User: The target is the Staphylococcus sulfur carrier protein ThiS: MVNTKEVSLMNLNINGDAFEIDRLMTIAELIECLEIEGKRIAIELNGQVIKRSLWPTYTLSDNDQIEILEFVGGG

The starting nanobody, numbered sequentially, is: QVQLVESGGGLVQPGGSLRLSCVDSRSISSKYPKNWYRQAPGKERELVAALLKRDVTMYADSVKGRFTISRDNAKNTVYLQMRDLKPEDTAVYYCNLGRRLLGENTPWGQGTQVTVSS

Predicted complex (target, then binder):
Amino acid sequence: MVNTKEVSLMNLNINGDAFEIDRLMTIAELIECLEIEGKRIAIELNGQVIKRSLWPTYTLSDNDQIEILEFVGGG
Amino acid sequence: QVQLVESGGGLVQPGGSLRLSCVDSRSISSKYPKNWYRQAPGKERELVAALLKRDVTMYADSVKGRFTISRDNAKNTVYLQMRDLKPEDTAVYYCNLGRRLLGENTPWGQGTQVTVSS
Repeated sequence: MVNTKEVSLMNLNINGDAFEIDRLMTIAELIECLEIEGKRIAIELNGQVIKRSLWPTYTLSDNDQIEILEFVGGG
Repeated sequence: QVQLVESGGGLVQPGGSLRLSCVDSRSISSKYPKNWYRQAPGKERELVAALLKRDVTMYADSVKGRFTISRDNAKNTVYLQMRDLKPEDTAVYYCNLGRRLLGENTPWGQGTQVTVSS
């Protein structure tokens, strides 16, 4: 039994700014929590573009560097 | 149009505490994430804390461990509890809908001034 399981904090760098987030999550879950899933976006993680098909299963790791690019055209 | 009203700012000494409040009197925004932002003179507005879907919390590294975001749905209020305040926390603090890390179009309120000075 682990008394501190809800203390699984994750540090992420998102678009150049450092954040502490209170749980582990996938790329898709982060996008949902930020409410940008309906936008046209690209995800670069640690210098690597991550295909949209992998987002639901790609679990973020502590200290990951994430660049989220939003495209304005095409709605 | 959602309007959120910030309050609770003031002048405080370093090491002090303040609790900011963000009130939605119409309660229509209770379904939406709410964020606290701040803007110091001559600087861009920055995200400080977010209360996201499923009560996920996210904090800027500069305030982690010192600030706590929470909500009281019975009062339609989101709070930012600030502890161990430092001069660099001096800013106008704003509450807004937290949908847009990538570019914010939501109108800003008047904010509440926090000044940390000895």

Reply: Every structure and binding effect discussed here is computed rather than measured.

User: The binder's L102, in CDR3, rests against the target's I68. What does L102F do?

Reply: It is predicted to bind better and becomes the running best. F102 keeps I68 and adds the target's L34 and I36, so the larger ring probably covers more hydrophobic surface.

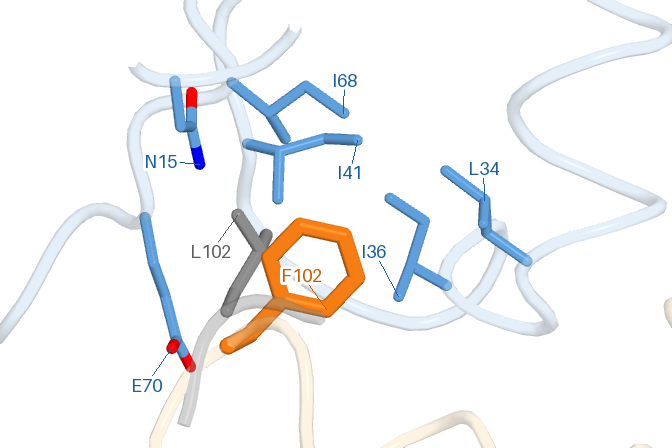
L102F near L34, I36 and I68, with the old side chain gray, the new one orange and target residues blue. Throughout, dashed lines are the polar contacts of just the one model drawn; the text goes by what most predictions agree on, which may be fewer bonds.

User: In CDR2, L52 touches the target's C33 and L34. What about L52D with F102L, which shrinks that ring to leucine?

Reply: The variant ranks far worse, with no reliable pose. A charge against nonpolar residues could be costly, but the ring is lost too.

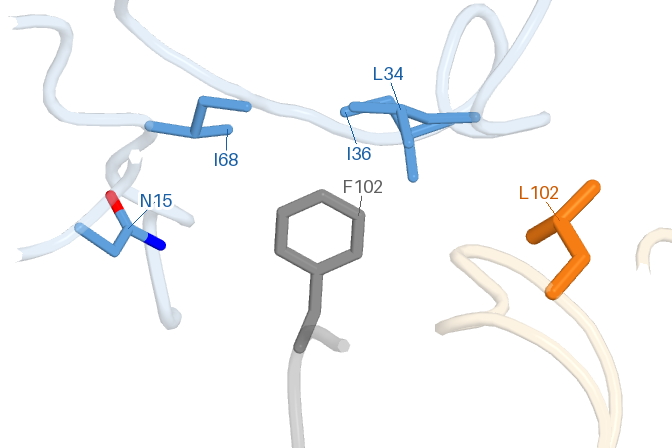
F102L beside the target's L34, I36 and I68.

User: And I28T, at a CDR1 position with no lasting target contact?

Reply: Predicted affinity hardly moves. T28 also stays off the target, and the swap is not kept.

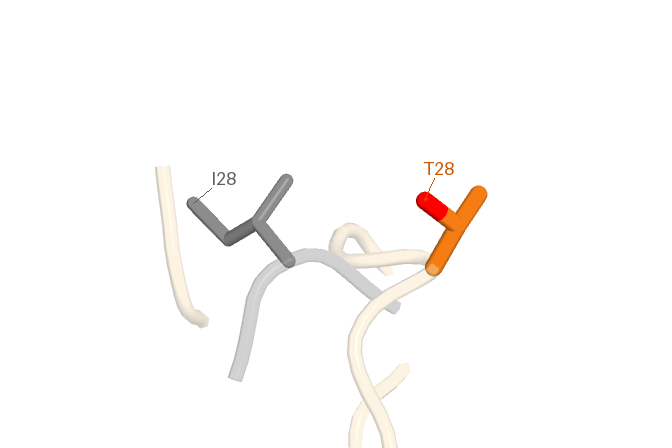
I28T, with no target residue close enough to draw.

User: R54 forms a salt bridge with the target's E32 and a backbone hydrogen bond with R23. Suppose R54T joins L52Y and F102Y at the two hydrophobic contacts.

Reply: That scores far below the running best and has no dependable pose. Three contacts change together, so no single swap can be blamed.

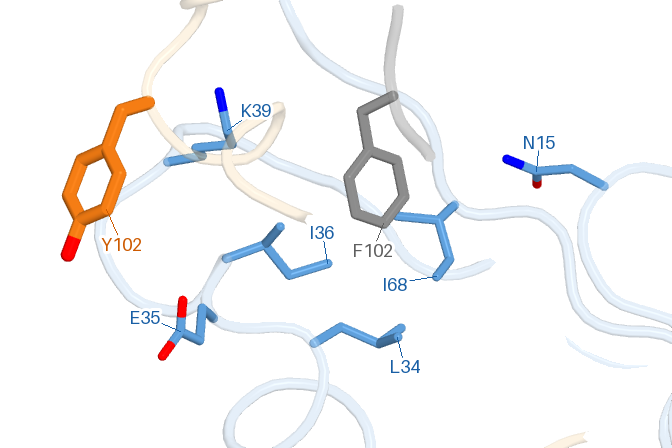
F102Y near the target's L34, I36, K39 and I68.

User: What about L52Y alone, against the target's C33 and L34?

Reply: It ranks worse. Y52 touches the target's F19 and L34, and the pose shifts: the binder gains contacts with C33 and I21, but loses its L47 contact with F19 and its D55 and V56 contacts with R23. The ring may be too bulky for the original fit.

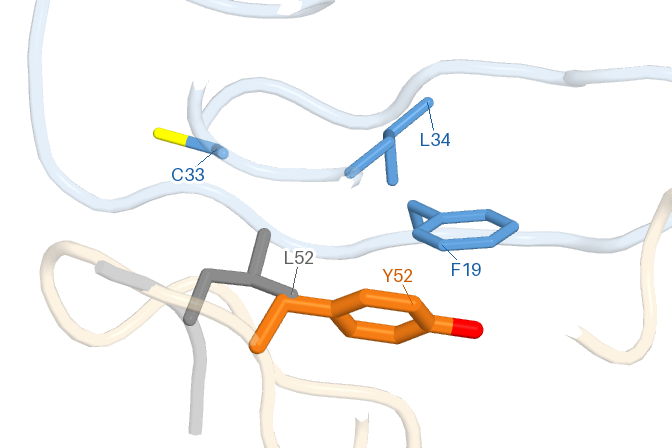
L52Y with the target's F19, C33 and L34.

User: V56 nestles against the target's R23, M25 and C33. How does V56Y fare?

Reply: By the model, it is far less likely to bind. No convincing pose emerges, perhaps because a space that suits valine cannot hold tyrosine.

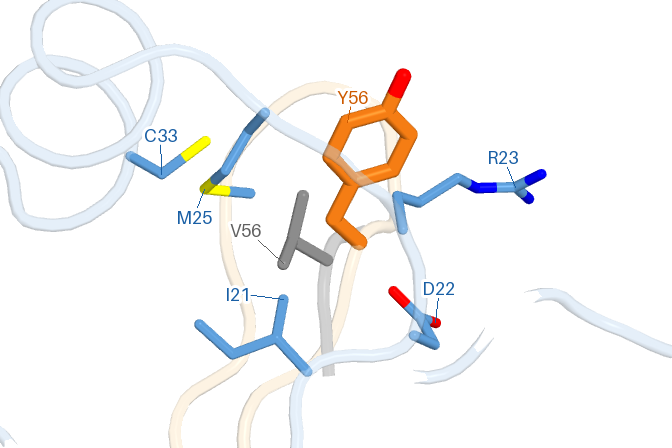
V56Y among the target's I21, R23, M25 and C33.

User: F102G removes the ring lying on the target's L34, I36 and I68, while T106S alters a residue off the interface. What happens?

Reply: Predicted affinity falls. Neither new residue holds a target contact, and the lost hydrophobic packing is the likelier cause.

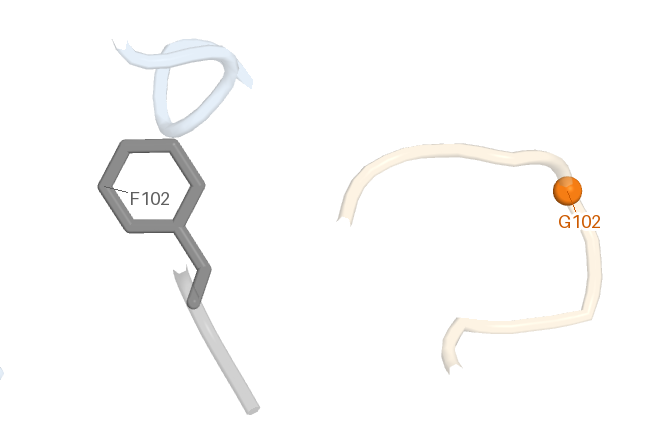
F102G, with no target residue near enough to show.

User: Neither N105 nor T106 in CDR3 steadily touches the target. What do N105D and T106G do together?

Reply: The pair scores above the running best and is carried forward. Both positions stay off the target, but the binder's K34 gains a salt bridge with the target's E35, while P33 loses its contact there. The effect seems indirect, possibly through loop shape.

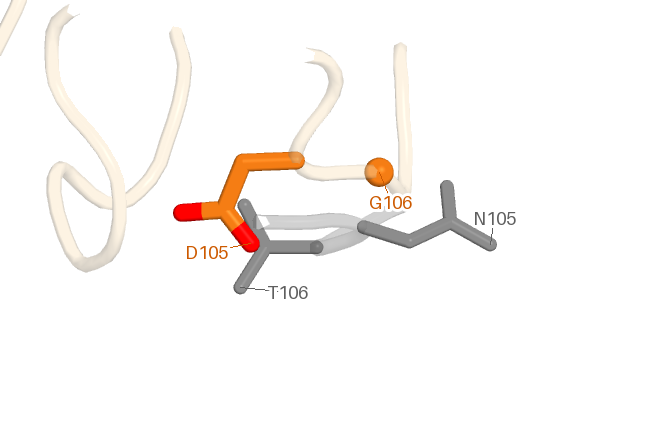
N105D and T106G, with no target residue in drawing range.

User: F102 now lies on the target's I14 and F19. K53 touches the target's C33 and E35, and bonds to C33 backbone to backbone. What about K53W with F102L?

Reply: This variant is predicted to bind far worse and finds no trustworthy pose. Tryptophan's bulk, the loss of lysine's charge near E35 or the smaller residue at 102 could each contribute.

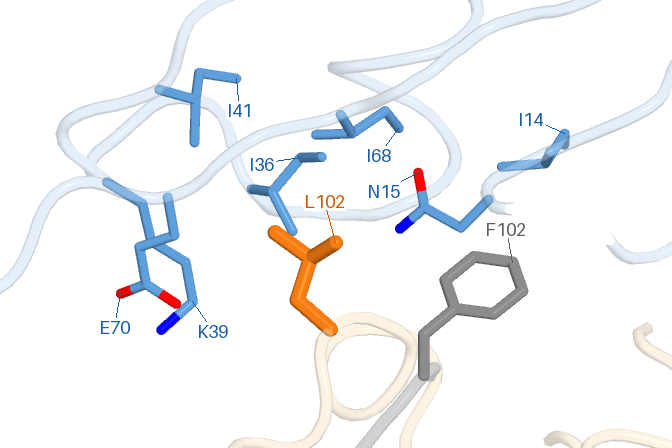
F102L near the target's I14, I36 and I68.

User: R54 pairs with the target's E32. What if R54D reverses its charge?

Reply: It ranks worse. D54 only grazes the target's R23. The binder's K53 takes over E32, but the K34 bridge to E35 and the D55 bond to R23 disappear. An acid is probably a poor neighbour for E32.

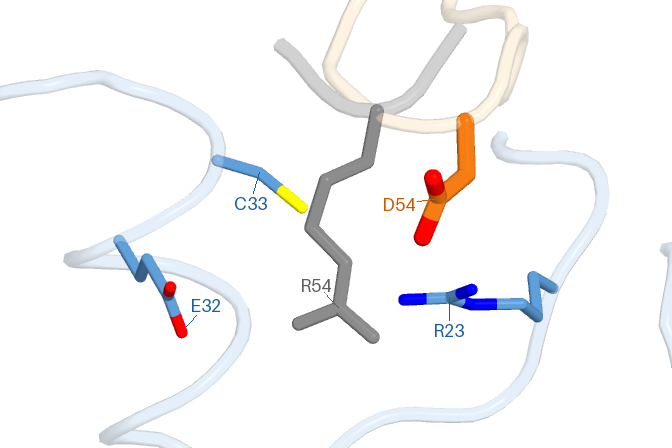
R54D beside the target's R23, E32 and C33.

User: P33 now has no steady contact, and R99 just brushes the target's K39. What if P33L and R99K accompany R54D?

Reply: The trio scores below the running best. L33 reaches the target's L34 and E35, while K99 only skims that stretch. Position 54 again loses E32, which may account for the drop, as R54D alone also ranks worse.

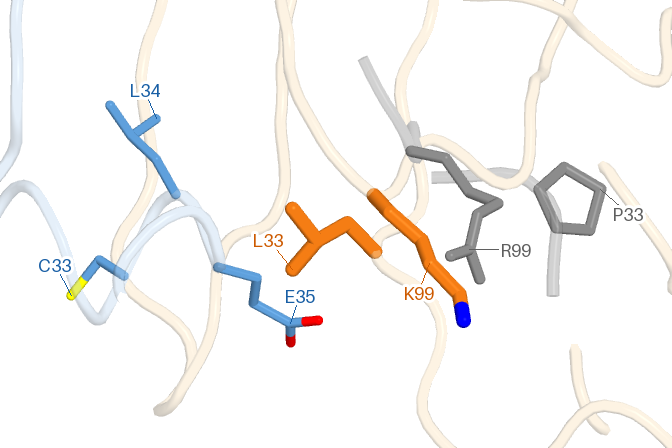
R99K and P33L with the target's C33, L34 and E35.

User: R100 bridges to the target's E70 but sits near the like-charged K39. How does R100K do with L52Q, at the contact with C33 and L34?

Reply: Predicted affinity falls sharply, and the pose is uncertain. R100K preserves charge, so I suspect the polar glutamine more, though neither swap is isolated.

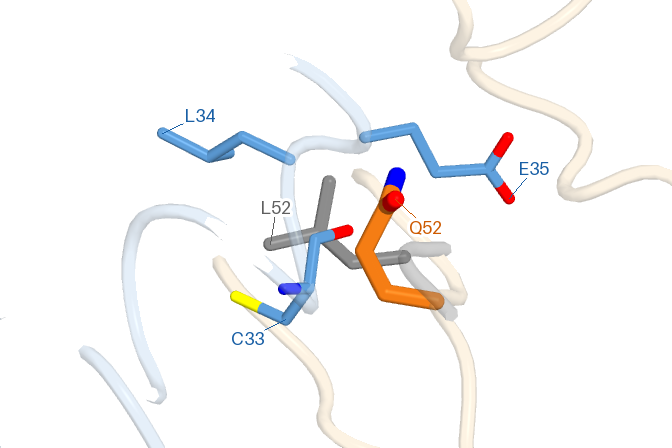
L52Q near the target's C33, L34 and E35.

User: And L52K, K53N and R100Y, replacing residues that touch the target's C33, L34, E35 and E70?

Reply: They rank about level with the running best, which stays. K52 keeps C33, N53 loses contact, and Y100 lies on the target's F19 and hydrogen-bonds to D17. With M58, L101 and F102 also adding contacts, gains may offset losses. Lysine's long carbon chain might partly substitute for leucine.

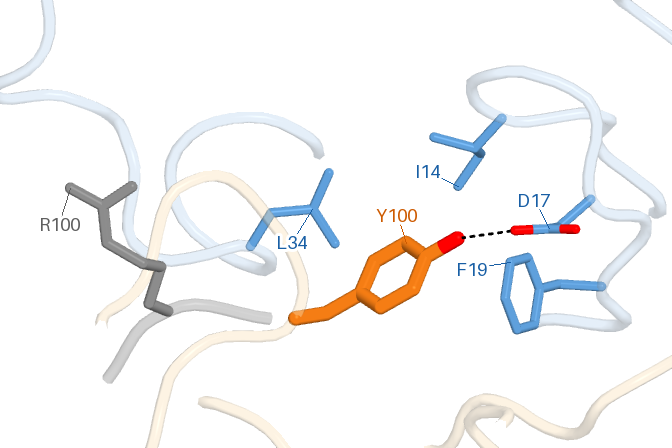
R100Y near the target's I14, D17, F19 and L34.

User: What does L52N alone do at the contact with the target's C33 and L34?

Reply: The model finds it far less likely to bind, with no credible pose. Asparagine is close to leucine in size, which suggests this site needs nonpolar carbon as well as fit.

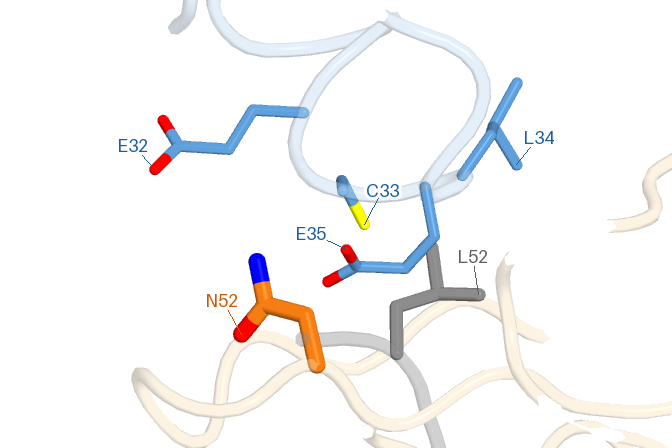
L52N beside the target's E32, C33, L34 and E35.

User: F102 sits on the target's I14 and F19, and G106 touches nothing steadily. How about F102L with G106T?

Reply: Together they are predicted to bind worse. L102 lies on the target's I36, I68 and E70 instead, and the binder's K34 loses E35 as P33 regains it. Two previously kept swaps are undone, and either may matter.

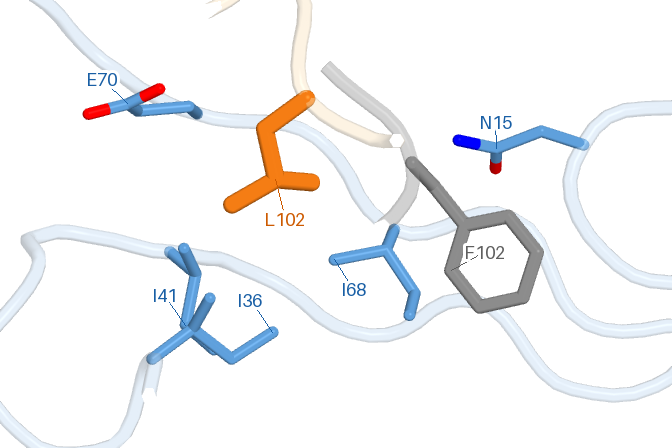
F102L with the target's I36, I68 and E70.

User: D55 has a backbone hydrogen bond with the target's R23, and V56 touches R23, M25 and C33. What about D55Y with V56Q?

Reply: The pair scores far below the running best, without a reliable pose. As with V56Y, losing the compact valine may be the problem, but D55Y could contribute.

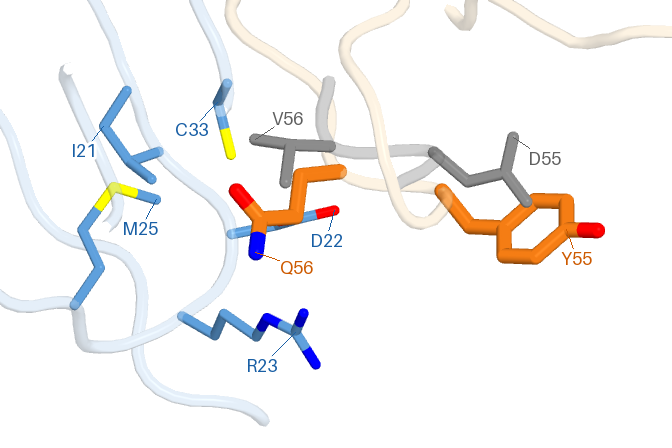
V56Q and D55Y near the target's D22, R23, M25 and C33.

User: And R99K alone, where arginine only grazes the target's K39?

Reply: It ranks much the same and is not kept. K99 merely brushes the target's L34, so either side chain seems peripheral.

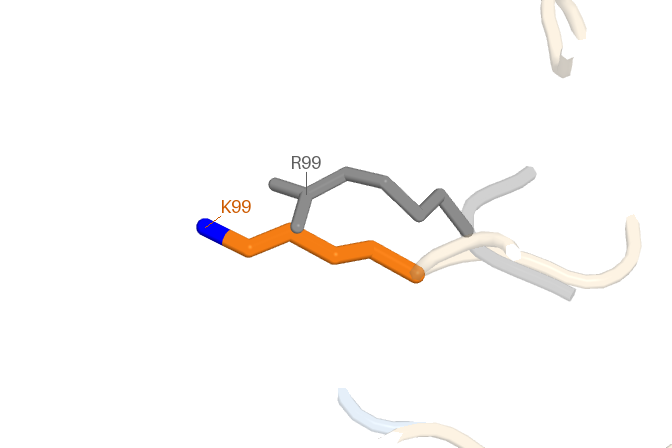
R99K, with no target residue close enough to appear.

User: What does R54K do at the salt bridge with the target's E32?

Reply: Predicted affinity is essentially unchanged, so R54 stays. K54 retains the bridge and adds a backbone hydrogen bond with the target's R23. Set beside R54D, this suggests the positive charge is what counts.

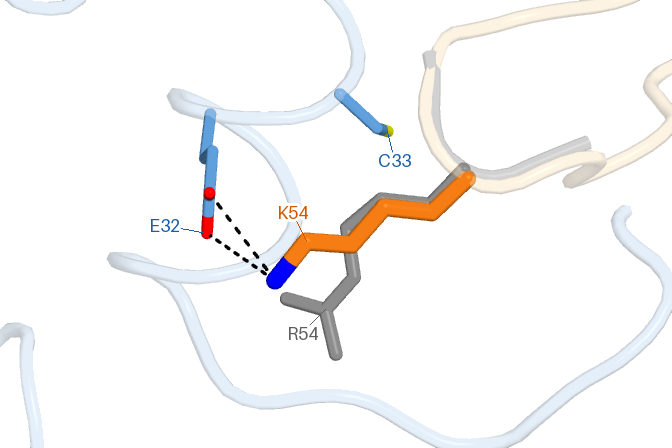
R54K beside the target's E32 and C33.

User: P33 and G98 lack steady contacts, and L101 only skims the target's L34. What about P33L, G98T and L101A?

Reply: This variant is predicted to bind far better and becomes the running best. L33 rests on the target's E35, and A101 packs against L34 and forms a backbone-to-backbone hydrogen bond with it. T98 stays off the target, and the binder's K34 loses its salt bridge. Alanine may let the loop draw closer, but the credit belongs to the group.

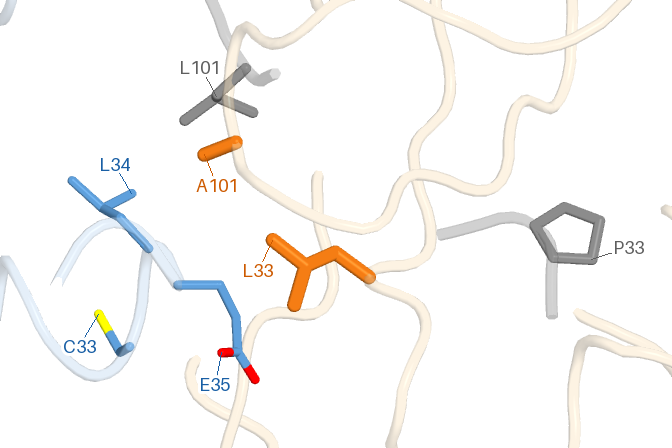
L101A and P33L with the target's C33, L34 and E35.

User: Which design is best overall?

Reply: That one, carrying P33L, G98T, L101A, L102F, N105D and T106G. It ranks far better than the start, with moderate confidence in its predicted interface: QVQLVESGGGLVQPGGSLRLSCVDSRSISSKYLKNWYRQAPGKERELVAALLKRDVTMYADSVKGRFTISRDNAKNTVYLQMRDLKPEDTAVYYCNLTRRAFGEDGPWGQGTQVTVSS

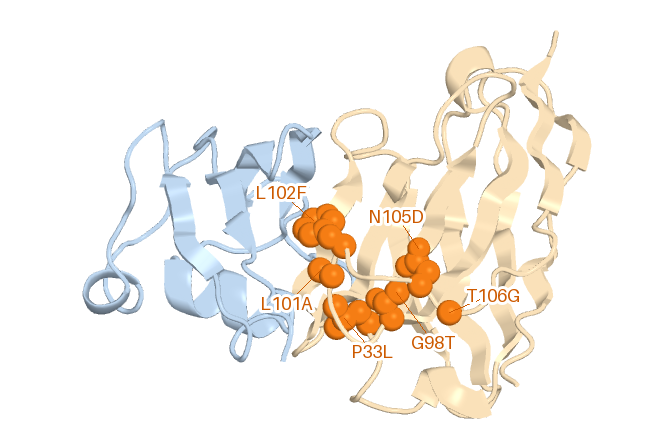
The final complex, with the target pale blue, the binder pale orange and side chains that differ from the start as orange spheres.

User: So what does this target want from a binder?

Reply: The predictions favor hydrophobic packing around the target's F19, C33 and L34: leucine at binder position 52, compact valine at 56 and phenylalanine at 102, supported by L47 and M58. They also favor arginine or lysine at 54, facing the target's E32.

Backbone hydrogen bonds line the modelled interface, from the binder's T57, Y59 and D61 to the target's D22, E20 and A18, and from K53 and A101 to C33 and L34. The first three positions are never varied, and the L33, T98, A101 and D105, G106 sets are supported only as groups.

The predictions argue against short polar residues or tyrosine at 52, bulk at 56, an acid at 54 and a smaller side chain at 102.